The target is a toxin from Plesiomonas, and the sequence shown may be only one domain of it.

Target sequence: MPTQTAFPARLSPITEWQIVLTQLLKTHYGLALNDTPFSDEQAIRTSIHAGLTLSEALNSFVDKYNLQRIDQVAFYCDPTPYISAYDIQRARRITGLAAIH

The starting binder is an antibody Fv with chains VH and VL, each numbered sequentially from its own first residue: VH: EVQLVESGGGLVQPGGSLRLSCAASGFSYPLRSMHWVRQAPGKGLEWVAYINTLRGTTSYADSVKGRFTISADTSKNTAYLQMNSLRAEDTAVYYCARPSLKDFDSAFYWGQGTLVTVSS VL: DIQMTQSPSSLSASVGDRVTITCRASQSIDDDLAWYQQKPGKAPKLLIYSASNLESGVPSRFSGSRSGTDFTLTISSLQPEDFATYYCQQLDFDEDVWTFGQGTKVEIK

In silico complex, binder last:
Amino acid sequence: MPTQTAFPARLSPITEWQIVLTQLLKTHYGLALNDTPFSDEQAIRTSIHAGLTLSEALNSFVDKYNLQRIDQVAFYCDPTPYISAYDIQRARRITGLAAIH
Amino acid sequence: EVQLVESGGGLVQPGGSLRLSCAASGFSYPLRSMHWVRQAPGKGLEWVAYINTLRGTTSYADSVKGRFTISADTSKNTAYLQMNSLRAEDTAVYYCARPSLKDFDSAFYWGQGTLVTVSS
Amino acid sequence: DIQMTQSPSSLSASVGDRVTITCRASQSIDDDLAWYQQKPGKAPKLLIYSASNLESGVPSRFSGSRSGTDFTLTISSLQPEDFATYYCQQLDFDEDVWTFGQGTKVEIK
């Protein structure tokens, strides 16, 4: 049985943001990362350094450009343009990052 | 309107202790990070400390390591700088600074400063 | 640690002069550099972020540029309100450390 000497793959926070943002933008807004400031790694670094959560950063972009969700059924009681904690949790599960946090 | 207000400065003897506060208001997100920067009379700007409560990280200038502790209380939107074993060379105006995040840039808002004088 | 070498430490100039101030980083820092203006008794005021981007409300006579590890702040036509001390500042996102240049005092001739 071989002993692993390499570190387990721990994604950098920047890479985690890139993966989760890509999923959220596609699923909820029909956008690619390149359609947003987050295609620039610097924008992600400054957000992380500031202590901004991923949902806060994305929702700030949603708010600034008045984005509309594309994934809400024809009628919701209280539709929201914003990403929720549930949306984050689901995106992390879909992308395989749920155990990493 | 965004605002950072430092407080807690004053006169203290060498070897003494002092705690500075930086209260944030008008920001659209909770205080989770802060920098402290100081400026001795007639001198340039010197970075002192940084905290990020979301990542659980702190960093300090070599000149203050082991003597100063940065902390933050997100529920009060306030950051703190605990200064122990103060020396004459710690005499300075202390500023706090926090990212503005306008268009996800690296710009910062600054407070107006609080004076710390370490003197016999 | 990244060292920022700012020059000159002071200069004298007249209203209308073109002024240039430089900072050199000891290693590559991409565009992670800001320029600040500070007047006596005041907190530093941001002028330029990300090496070349003008902060909102800052007059267009201020500009920033980068060539490799050399960064330049330029004031195209000095005004009376521009007599102040200028600092470059770098943020090391990997180590979460700021580094300031020593400052450049711009004085009236």

All structures and binding effects here are computed by a model, not measured in a laboratory. The starting design serves as the running best, the reference for each comparison.

Suppose VH p.Asn52Trp + VH p.Leu101Asn were present. Would this binder become a poorer binder of the target? In the running best, VH Asn52, in CDR-H2, hydrogen-bonds to the backbone of target Ile48 and His49. VH Leu101, in CDR-H3, rests against target Thr46, Ala50 and Leu52.

Prediction: Yes, a much poorer one. The model finds no dependable placement for either new side chain, so there are no new contacts to read. A likely reason is that a polar Asn at VH 101 suits its greasy surroundings badly, though the large Trp at VH 52 may matter as much. The starting design remains the running best.

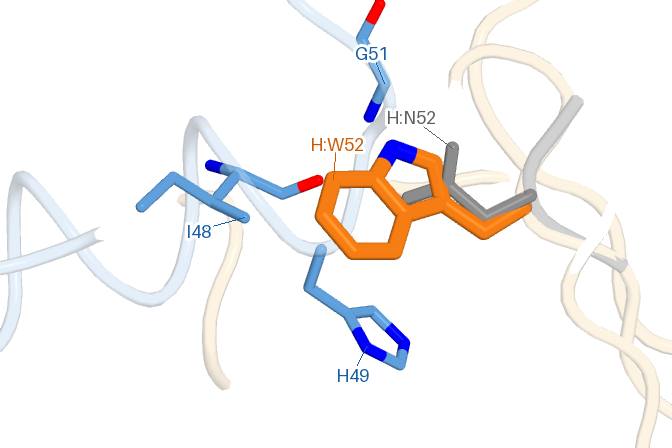
Close-up of VH p.Asn52Trp laid onto the earlier design's pose, with the old side chain in gray, the new one in orange and target residues Ile48, His49 and Gly51 in blue. The close-ups each come from a single predicted structure, whose polar contacts are dashed; only those that persist from model to model count as bonds in the text.

Would VH p.Asn52Tyr + VH p.Arg55Thr be a step backward for this binder? VH Asn52 holds the same two backbone hydrogen bonds as before. VH Arg55, also in CDR-H2, only grazes target Ile48 and His49.

Prediction: Yes, binding worsens, and by a large margin. Once more the modelled interface is too uncertain to show what the new residues touch. Tyr is far larger than Asn, so crowding at VH 52 is a plausible cause, but the two mutations arrive together and neither can be blamed alone. Neither is carried forward.

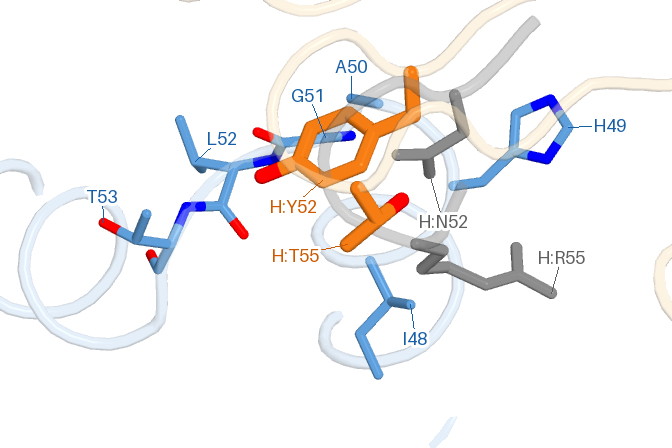
Close-up of VH p.Asn52Tyr + VH p.Arg55Thr laid onto the earlier design's pose, with target residues Ile48 to Thr53 drawn.

Would you be so kind as to tell me whether the VH p.Asp103Glu variant of this binder binds the target more tightly or more loosely than the running best does? VH Asp103, in CDR-H3, forms a salt bridge with target Lys64.

Prediction: Neither; it binds about as well. VH Glu103 keeps the salt bridge with target Lys64. Elsewhere, VH Tyr29 now also touches target Glu56, and VH Phe104 touches target Ser60. The likely reason for the tie is that Glu carries the same negative charge as Asp. The running best keeps its Asp.

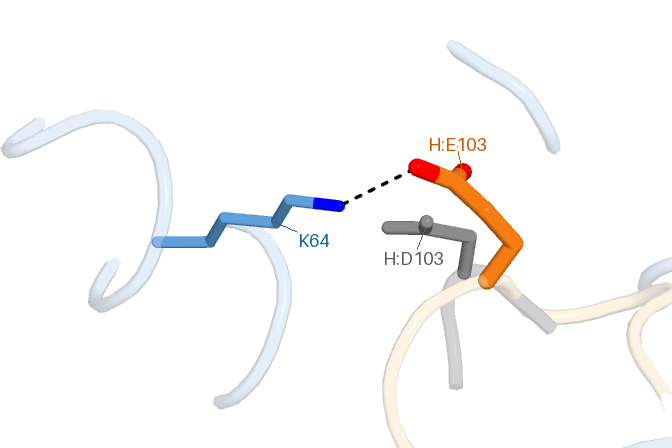
Close-up of VH p.Asp103Glu, with target residue Lys64 drawn.

Suppose VH p.Arg32Asn + VL p.Asp96Arg were present. Would this binder become a poorer binder of the target? VH Arg32, in CDR-H1, pairs its charge with target Glu56 in a salt bridge, and also contacts target Gly51 and hydrogen-bonds to its backbone. VL Asp96, in CDR-L3, lies against target His49 and hydrogen-bonds to it.

Prediction: Yes, a far poorer one. The model cannot place either new residue with confidence. Asn has no charge to offer target Glu56, which probably hurts, but VL Asp96 changes too, and from negative to positive. This variant cannot separate the two effects, and the running best stays as it is.

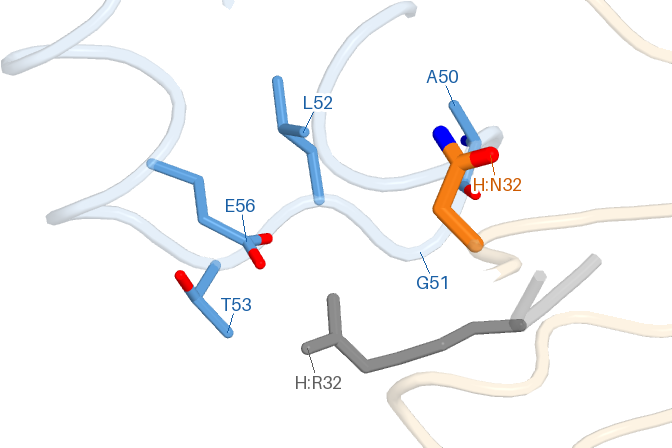
Close-up of VH p.Arg32Asn laid onto the earlier design's pose, with target residues Ala50 to Thr53 and Glu56 drawn.

Would VH p.Leu54Ile be a step backward for this binder? VH Leu54, in CDR-H2, nestles against target Gly51 and Thr53.

Prediction: Yes, binding worsens, though not drastically. VH Ile54 still meets target Gly51 but no longer reaches Thr53, while the neighboring VH Arg55 gains contact with target Ile48. Leu and Ile are equally greasy, so the difference probably lies in their shape. Leu stays at VH 54.

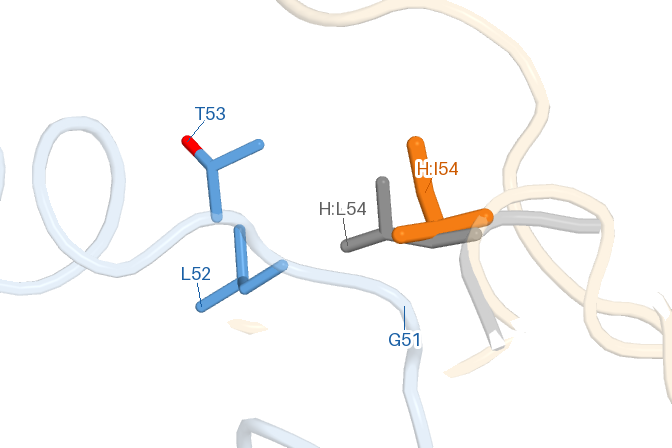
Close-up of VH p.Leu54Ile, with target residues Gly51, Leu52 and Thr53 drawn.

Would you be so kind as to tell me whether the VH p.Phe104Trp + VL p.Asp94Pro variant of this binder binds the target more tightly or more loosely than the running best does? VH Phe104, in CDR-H3, sits against target Pro37, Phe38, Ala43 and Ala57. VL Asp94, in CDR-L3, has no steady contact with the target.

Prediction: Neither; it binds about as well. VH Trp104 keeps target Pro37, Phe38 and Ala43, gives up Ala57, and adds Ser60, Phe61 and Lys64. VL Pro94 still touches nothing steadily. The broader aromatic surface brings no net gain here, and whether VL Pro94 offsets a benefit cannot be told. Neither mutation is kept.

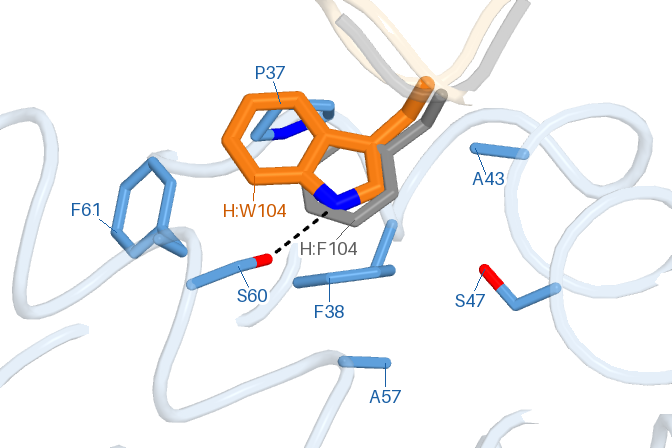
Close-up of VH p.Phe104Trp, with target residues Pro37, Phe38, Ala43, Ser47, Ala57, Ser60 and Phe61 drawn.

Suppose VH p.Arg32Thr were present. Would this binder become a poorer binder of the target? This time VH Arg32 changes alone, with its salt bridge to target Glu56 and its hold on Gly51 both at stake.

Prediction: Yes, a far poorer one. No trustworthy position emerges for VH Thr32. Thr is short and uncharged, so it cannot replace the salt bridge, and that loss is the probable cause. Because nothing else changes, this variant does isolate the residue: the prediction depends heavily on VH Arg32, which stays.

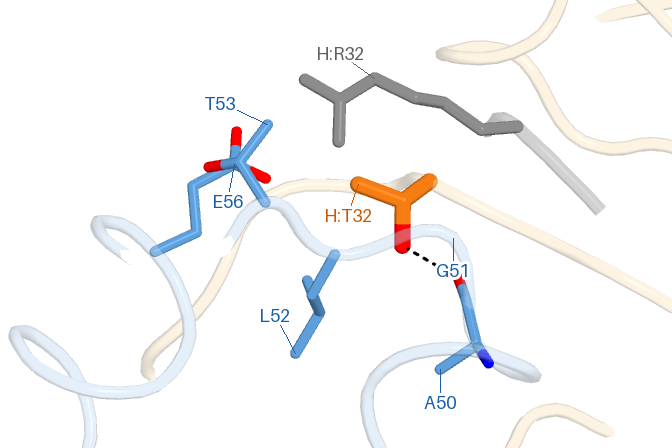
Close-up of VH p.Arg32Thr laid onto the earlier design's pose, with target residues Ala50 to Thr53 and Glu56 drawn.

Would VH p.Tyr50Trp + VL p.Leu91Pro be a step backward for this binder? VH Tyr50, in CDR-H2, lies against target His49 and hydrogen-bonds to both its side chain and its backbone. VL Leu91, in CDR-L3, leans on the same histidine.

Prediction: Yes, binding worsens. VH Trp50 still covers target His49 but makes neither hydrogen bond, and VL Pro91 loses its steady contact. The hydrogen bond from VH His35 to target His49 goes as well. VH Ser33 and the backbone of VL Phe93 gain hydrogen bonds around His49, evidently without making up the difference. Trp lacks the hydroxyl of Tyr, a likely part of the story, but the mutations are not separated. Both are dropped.

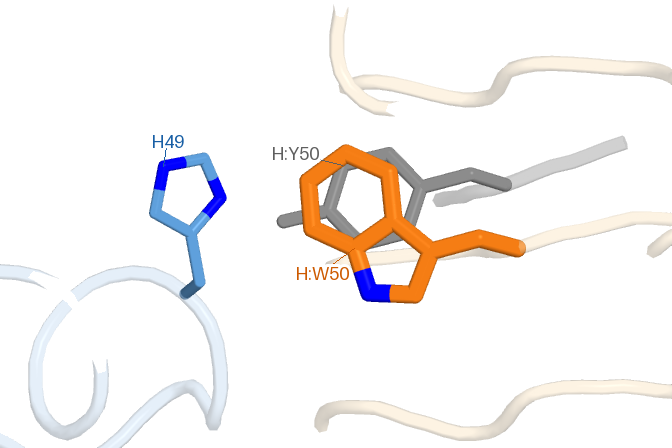
Close-up of VH p.Tyr50Trp, with target residue His49 drawn.

Would you be so kind as to tell me whether the VH p.Ser28Lys + VH p.Phe104Trp variant of this binder binds the target more tightly or more loosely than the running best does? VH Ser28, in CDR-H1, makes no steady contact with the target. VH Phe104 again starts against target Pro37, Phe38, Ala43 and Ala57.

Prediction: More tightly than the reference. VH Lys28 forms a salt bridge with target Asp63, and VH Trp104 spans target Pro37, Phe38, Ser60, Phe61 and Lys64. VH Tyr29 also picks up target Glu56. The new pairing of opposite charges is a reasonable explanation, since VH Trp104 with a different partner only matches the reference, but VH Lys28 is never tested alone. Both mutations are carried forward in the new running best.

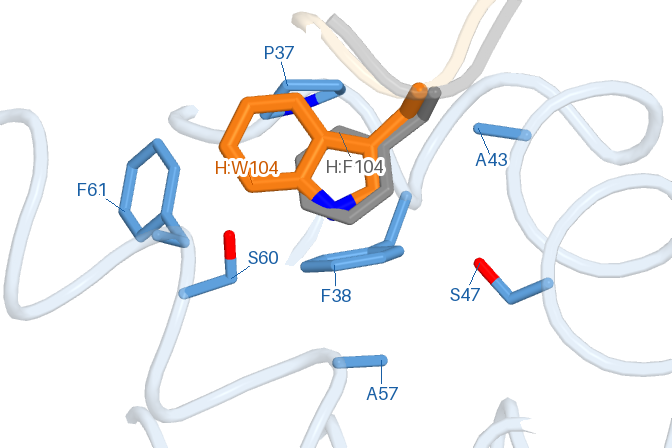
Close-up of VH p.Phe104Trp, with target residues Pro37, Phe38, Ala43, Ser47, Ala57, Ser60 and Phe61 drawn.

Suppose VL p.Phe93Ile were present. Would this binder become a poorer binder of the target? VL Phe93, in CDR-L3, rests on target Arg45 and His49.

Prediction: Yes, a poorer one. VL Ile93 touches the same two target residues, and VH Trp104 even gains contact with target Tyr65. The list of contacts therefore does not explain the drop. One possibility is that Ile lacks the flat aromatic ring that Phe offers to Arg45 and His49. Phe stays at VL 93.

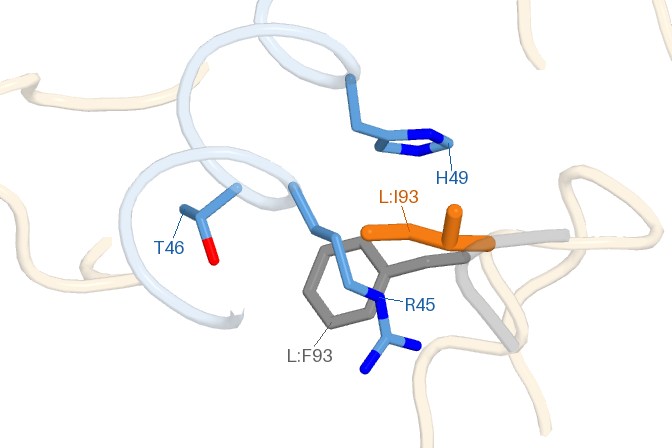
Close-up of VL p.Phe93Ile, with target residues Arg45, Thr46 and His49 drawn.

Would VH p.Tyr29Phe + VL p.Asp96Trp be a step backward for this binder? In the running best, VH Tyr29, in CDR-H1, rests on target Leu52 and Glu56, and hydrogen-bonds to Ser60 and to the backbone of Glu56. VL Asp96 contacts target His49 and hydrogen-bonds to it.

Prediction: Yes, binding worsens. VH Phe29 keeps Leu52 and Glu56 but loses both hydrogen bonds, and VL Trp96 keeps His49 without its hydrogen bond. VH Tyr50 also loses its hydrogen bond to the His49 side chain, while VH His35 and VH Leu101 gain contacts with target His49 and Thr46. Both mutations remove polar groups that the target uses, a likely shared cause, though their shares are unknown. The running best retains VH Tyr29 and VL Asp96.

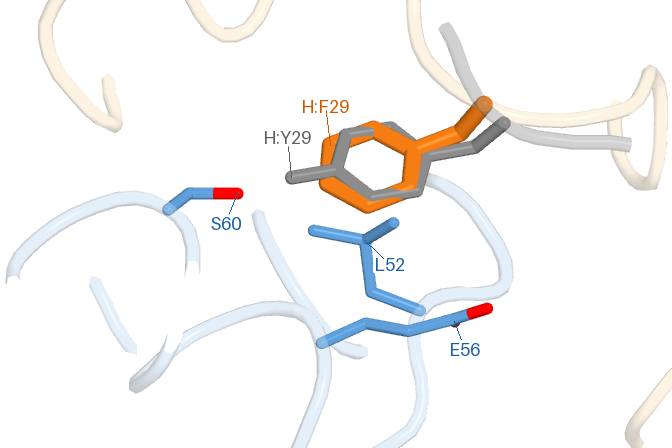
Close-up of VH p.Tyr29Phe, with target residues Leu52, Glu56 and Ser60 drawn.

Would you be so kind as to tell me whether the VH p.Leu54Gly + VL p.Asp32Phe variant of this binder binds the target more tightly or more loosely than the running best does? VH Leu54 touches target Gly51 and Thr53, and VL Asp32, in CDR-L1, forms a salt bridge with target Arg45.

Prediction: Much more loosely, unfortunately. VH Gly54 has no side chain to offer and makes no steady contact. VL Phe32 lies against target Gln42 and Arg45 but, being uncharged, cannot keep the salt bridge. Either loss could account for the fall, and the pair does not say which weighs more. Both original residues remain.

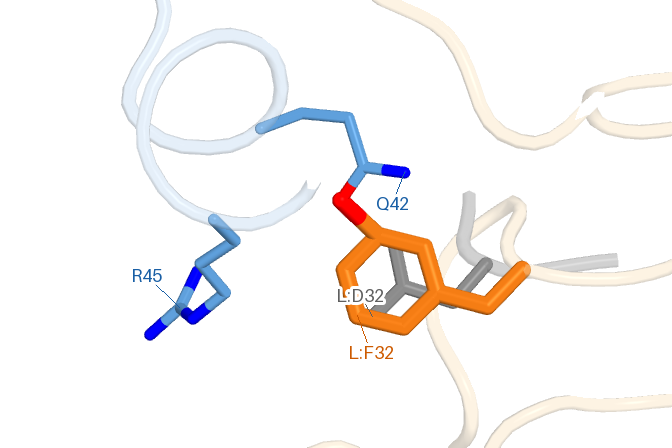
Close-up of VL p.Asp32Phe, with target residues Gln42 and Arg45 drawn.

Suppose VL p.Asp31Ser were present. Would this binder become a poorer binder of the target? VL Asp31 sits in CDR-L1, right beside VL Asp32, but has no steady contact with the target.

Prediction: No, about as good as before. VL Ser31 makes no steady contact either. Removing a negative charge here seems to matter little, probably because the residue does not take part in the interface. The running best keeps Asp.

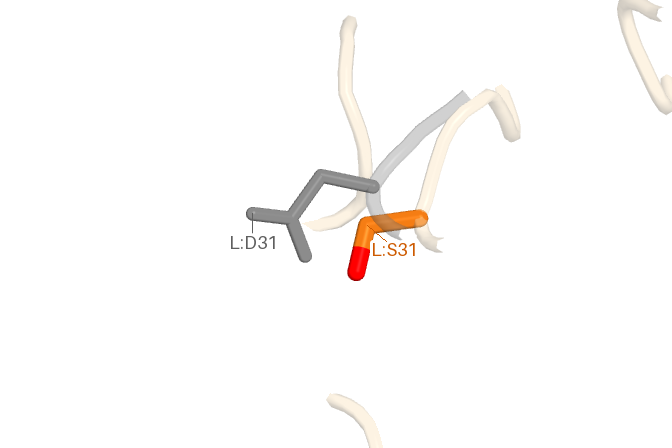
Close-up of VL p.Asp31Ser, with the old binder laid onto the new pose and no target residue close enough to be drawn.

Would VH p.Leu54Asn be a step backward for this binder? VH Leu54 still holds its place against target Gly51 and Thr53.

Prediction: Yes, binding worsens. VH Asn54 keeps Gly51 but loses Thr53. Three hydrogen bonds nearby also disappear: VH Arg32 to the backbone of target Gly51, VH His35 to target His49, and VH Asn52 to the backbone of His49. A polar side chain is probably a poor substitute for a greasy one at this spot. VH Leu54 stays.

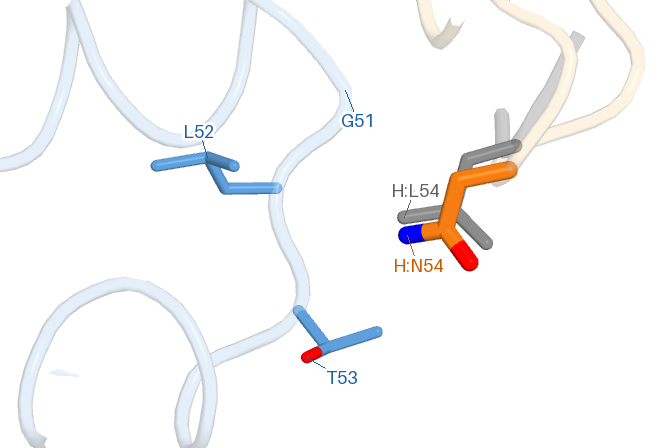
Close-up of VH p.Leu54Asn, with target residues Gly51, Leu52 and Thr53 drawn.

Would you be so kind as to tell me whether the VL p.Trp98Leu variant of this binder binds the target more tightly or more loosely than the running best does? VL Trp98 is in CDR-L3 and has no steady contact with the target.

Prediction: More tightly than the reference. VL Leu98 does not touch the target steadily either. VL Asp32 gains contact with target Gln42, yet VH Asn52 loses a hydrogen bond to the backbone of His49, VH Leu54 loses Gly51, and VH Trp104 loses Ser60. These contacts do not explain the gain. An indirect effect within the binder is possible but not shown. VL Leu98 joins VH Lys28 and VH Trp104 in the running best.

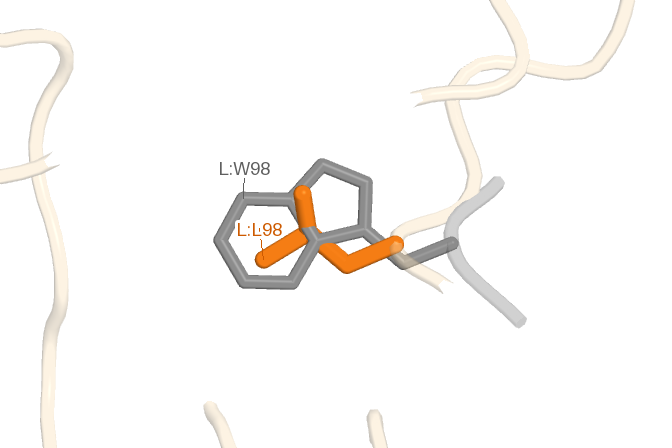
Close-up of VL p.Trp98Leu, with no target residue close enough to be drawn.

Suppose VL p.Leu91Tyr + VL p.Leu98Phe were present. Would this binder become a poorer binder of the target? VL Leu91 rests on target His49, while VL Leu98 has no steady target contact.

Prediction: Yes, a far poorer one. VL Tyr91 still rests on His49, VL Phe98 still touches nothing steadily, and VH Trp104 regains Ser60. Nothing in these contacts accounts for so large a drop. Both new side chains are bulkier than Leu, so crowding is conceivable, but it remains a guess. The two leucines stay.

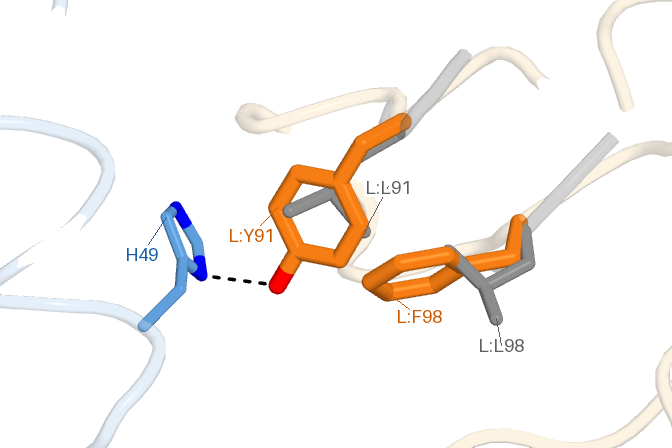
Close-up of VL p.Leu91Tyr + VL p.Leu98Phe, with the old binder laid onto the new pose and target residue His49 drawn.

Would VH p.Arg55Tyr + VH p.Leu101Ile be a step backward for this binder? VH Arg55 touches target Ile48, and VH Leu101 touches target Ala50 and Leu52.

Prediction: No, a step forward. VH Tyr55 keeps Ile48, adds Pro13 and hydrogen-bonds to target Trp17. VH Ile101 contacts Thr46 and Leu52 instead of Ala50 and Leu52. VH Leu54 regains Gly51 and VH Pro99 gains His49, while VH Tyr29 loses its hydrogen bond to the backbone of Glu56, VH Ser33 its packing on Ala50, and VL Asp32 its packing on Gln42. The aromatic, polar Tyr plausibly helps through its new contacts, but VH Ile101 may contribute too. Both enter the running best.

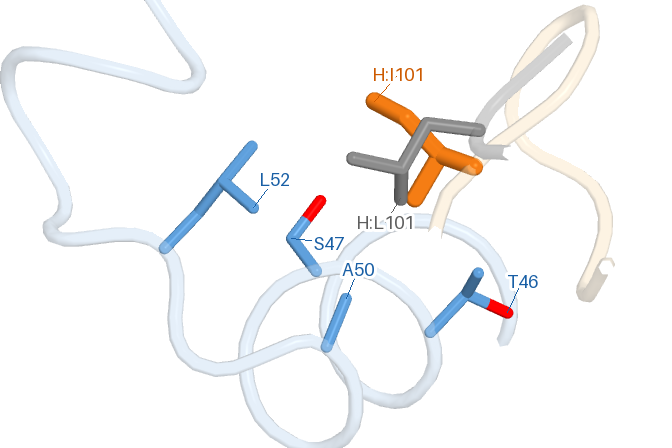
Close-up of VH p.Leu101Ile, with target residues Thr46, Ser47, Ala50 and Leu52 drawn.

Would you be so kind as to tell me whether the VH p.Pro30His + VH p.Tyr50Thr variant of this binder binds the target more tightly or more loosely than the running best does? VH Pro30, in CDR-H1, comes only marginally near target Glu56. VH Tyr50 lies on target His49 and hydrogen-bonds to its backbone.

Prediction: Far more loosely, unfortunately. The modelled complex is too unsure to assign contacts to either new residue. Thr is small and has no aromatic ring to cover His49, which is a likely weakness, although VH His30 cannot be cleared. Neither mutation is adopted.

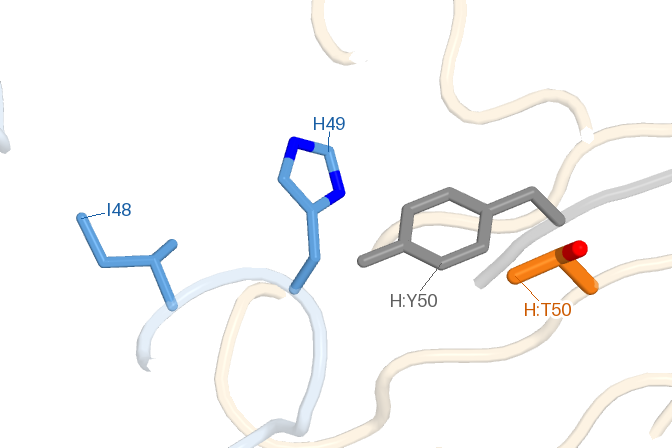
Close-up of VH p.Tyr50Thr, with target residues Ile48 and His49 drawn.

The overall best is therefore the variant carrying VH p.Ser28Lys + VH p.Arg55Tyr + VH p.Leu101Ile + VH p.Phe104Trp + VL p.Trp98Leu, and it is predicted to bind far better than the starting design: VH: EVQLVESGGGLVQPGGSLRLSCAASGFKYPLRSMHWVRQAPGKGLEWVAYINTLYGTTSYADSVKGRFTISADTSKNTAYLQMNSLRAEDTAVYYCARPSIKDWDSAFYWGQGTLVTVSS VL: DIQMTQSPSSLSASVGDRVTITCRASQSIDDDLAWYQQKPGKAPKLLIYSASNLESGVPSRFSGSRSGTDFTLTISSLQPEDFATYYCQQLDFDEDVLTFGQGTKVEIK

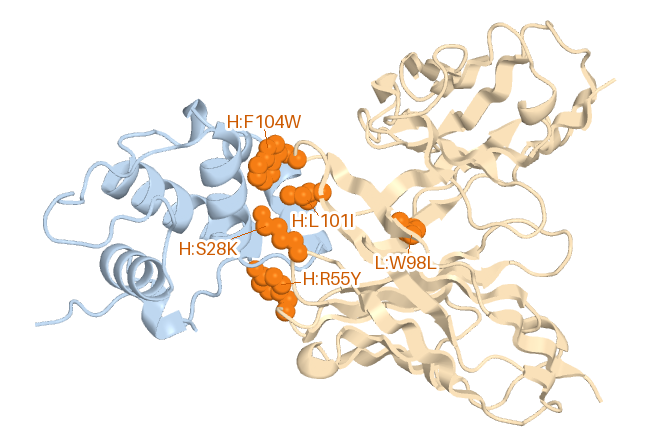
The whole final complex, with the target in pale blue, the binder in pale orange, and the side chains that differ from the start shown as orange spheres.

So what does this target want from a binder? The predictions favor, first of all, matched charges. VH 32 needs a positive, long side chain for target Glu56 and Gly51; Arg serves, and Thr alone is enough to spoil the result. VH 103 wants a negative charge facing Lys64, and Asp and Glu do equally well. Lys at VH 28, facing Asp63, looks helpful, though it arrives together with Trp at VH 104.

Around target His49, the predictions favor Tyr at VH 50, Phe at VL 93 and Asp at VL 96. Only the Phe is tested by a lone mutation; the other two rest on paired ones. Leu at VL 91 also belongs to this patch, and both replacements, Pro and Tyr, fare worse in company.

The greasy contacts call for precise shapes. VH 54 wants Leu: Ile and Asn each weaken predicted binding on their own. At VH 104 a large aromatic fits the target's Pro37 and Phe38 region, with Phe and Trp both workable. VH 101 suits a greasy side chain, and Tyr at VH 55 seems to gain from Pro13, Ile48 and Trp17, although those two winning changes come as a pair.

What should be avoided? The predictions advise against discarding the charge at VH 32, trimming or reshaping VH Leu54, and, more tentatively, putting large aromatics at VH 52 or removing the hydroxyl of VH Tyr29 or the charge of VL Asp32. Finally, a residue that does not touch the target can still matter: VL 98 favors Leu over Trp, for reasons the contacts leave open, while VL 31 accepts Asp or Ser alike.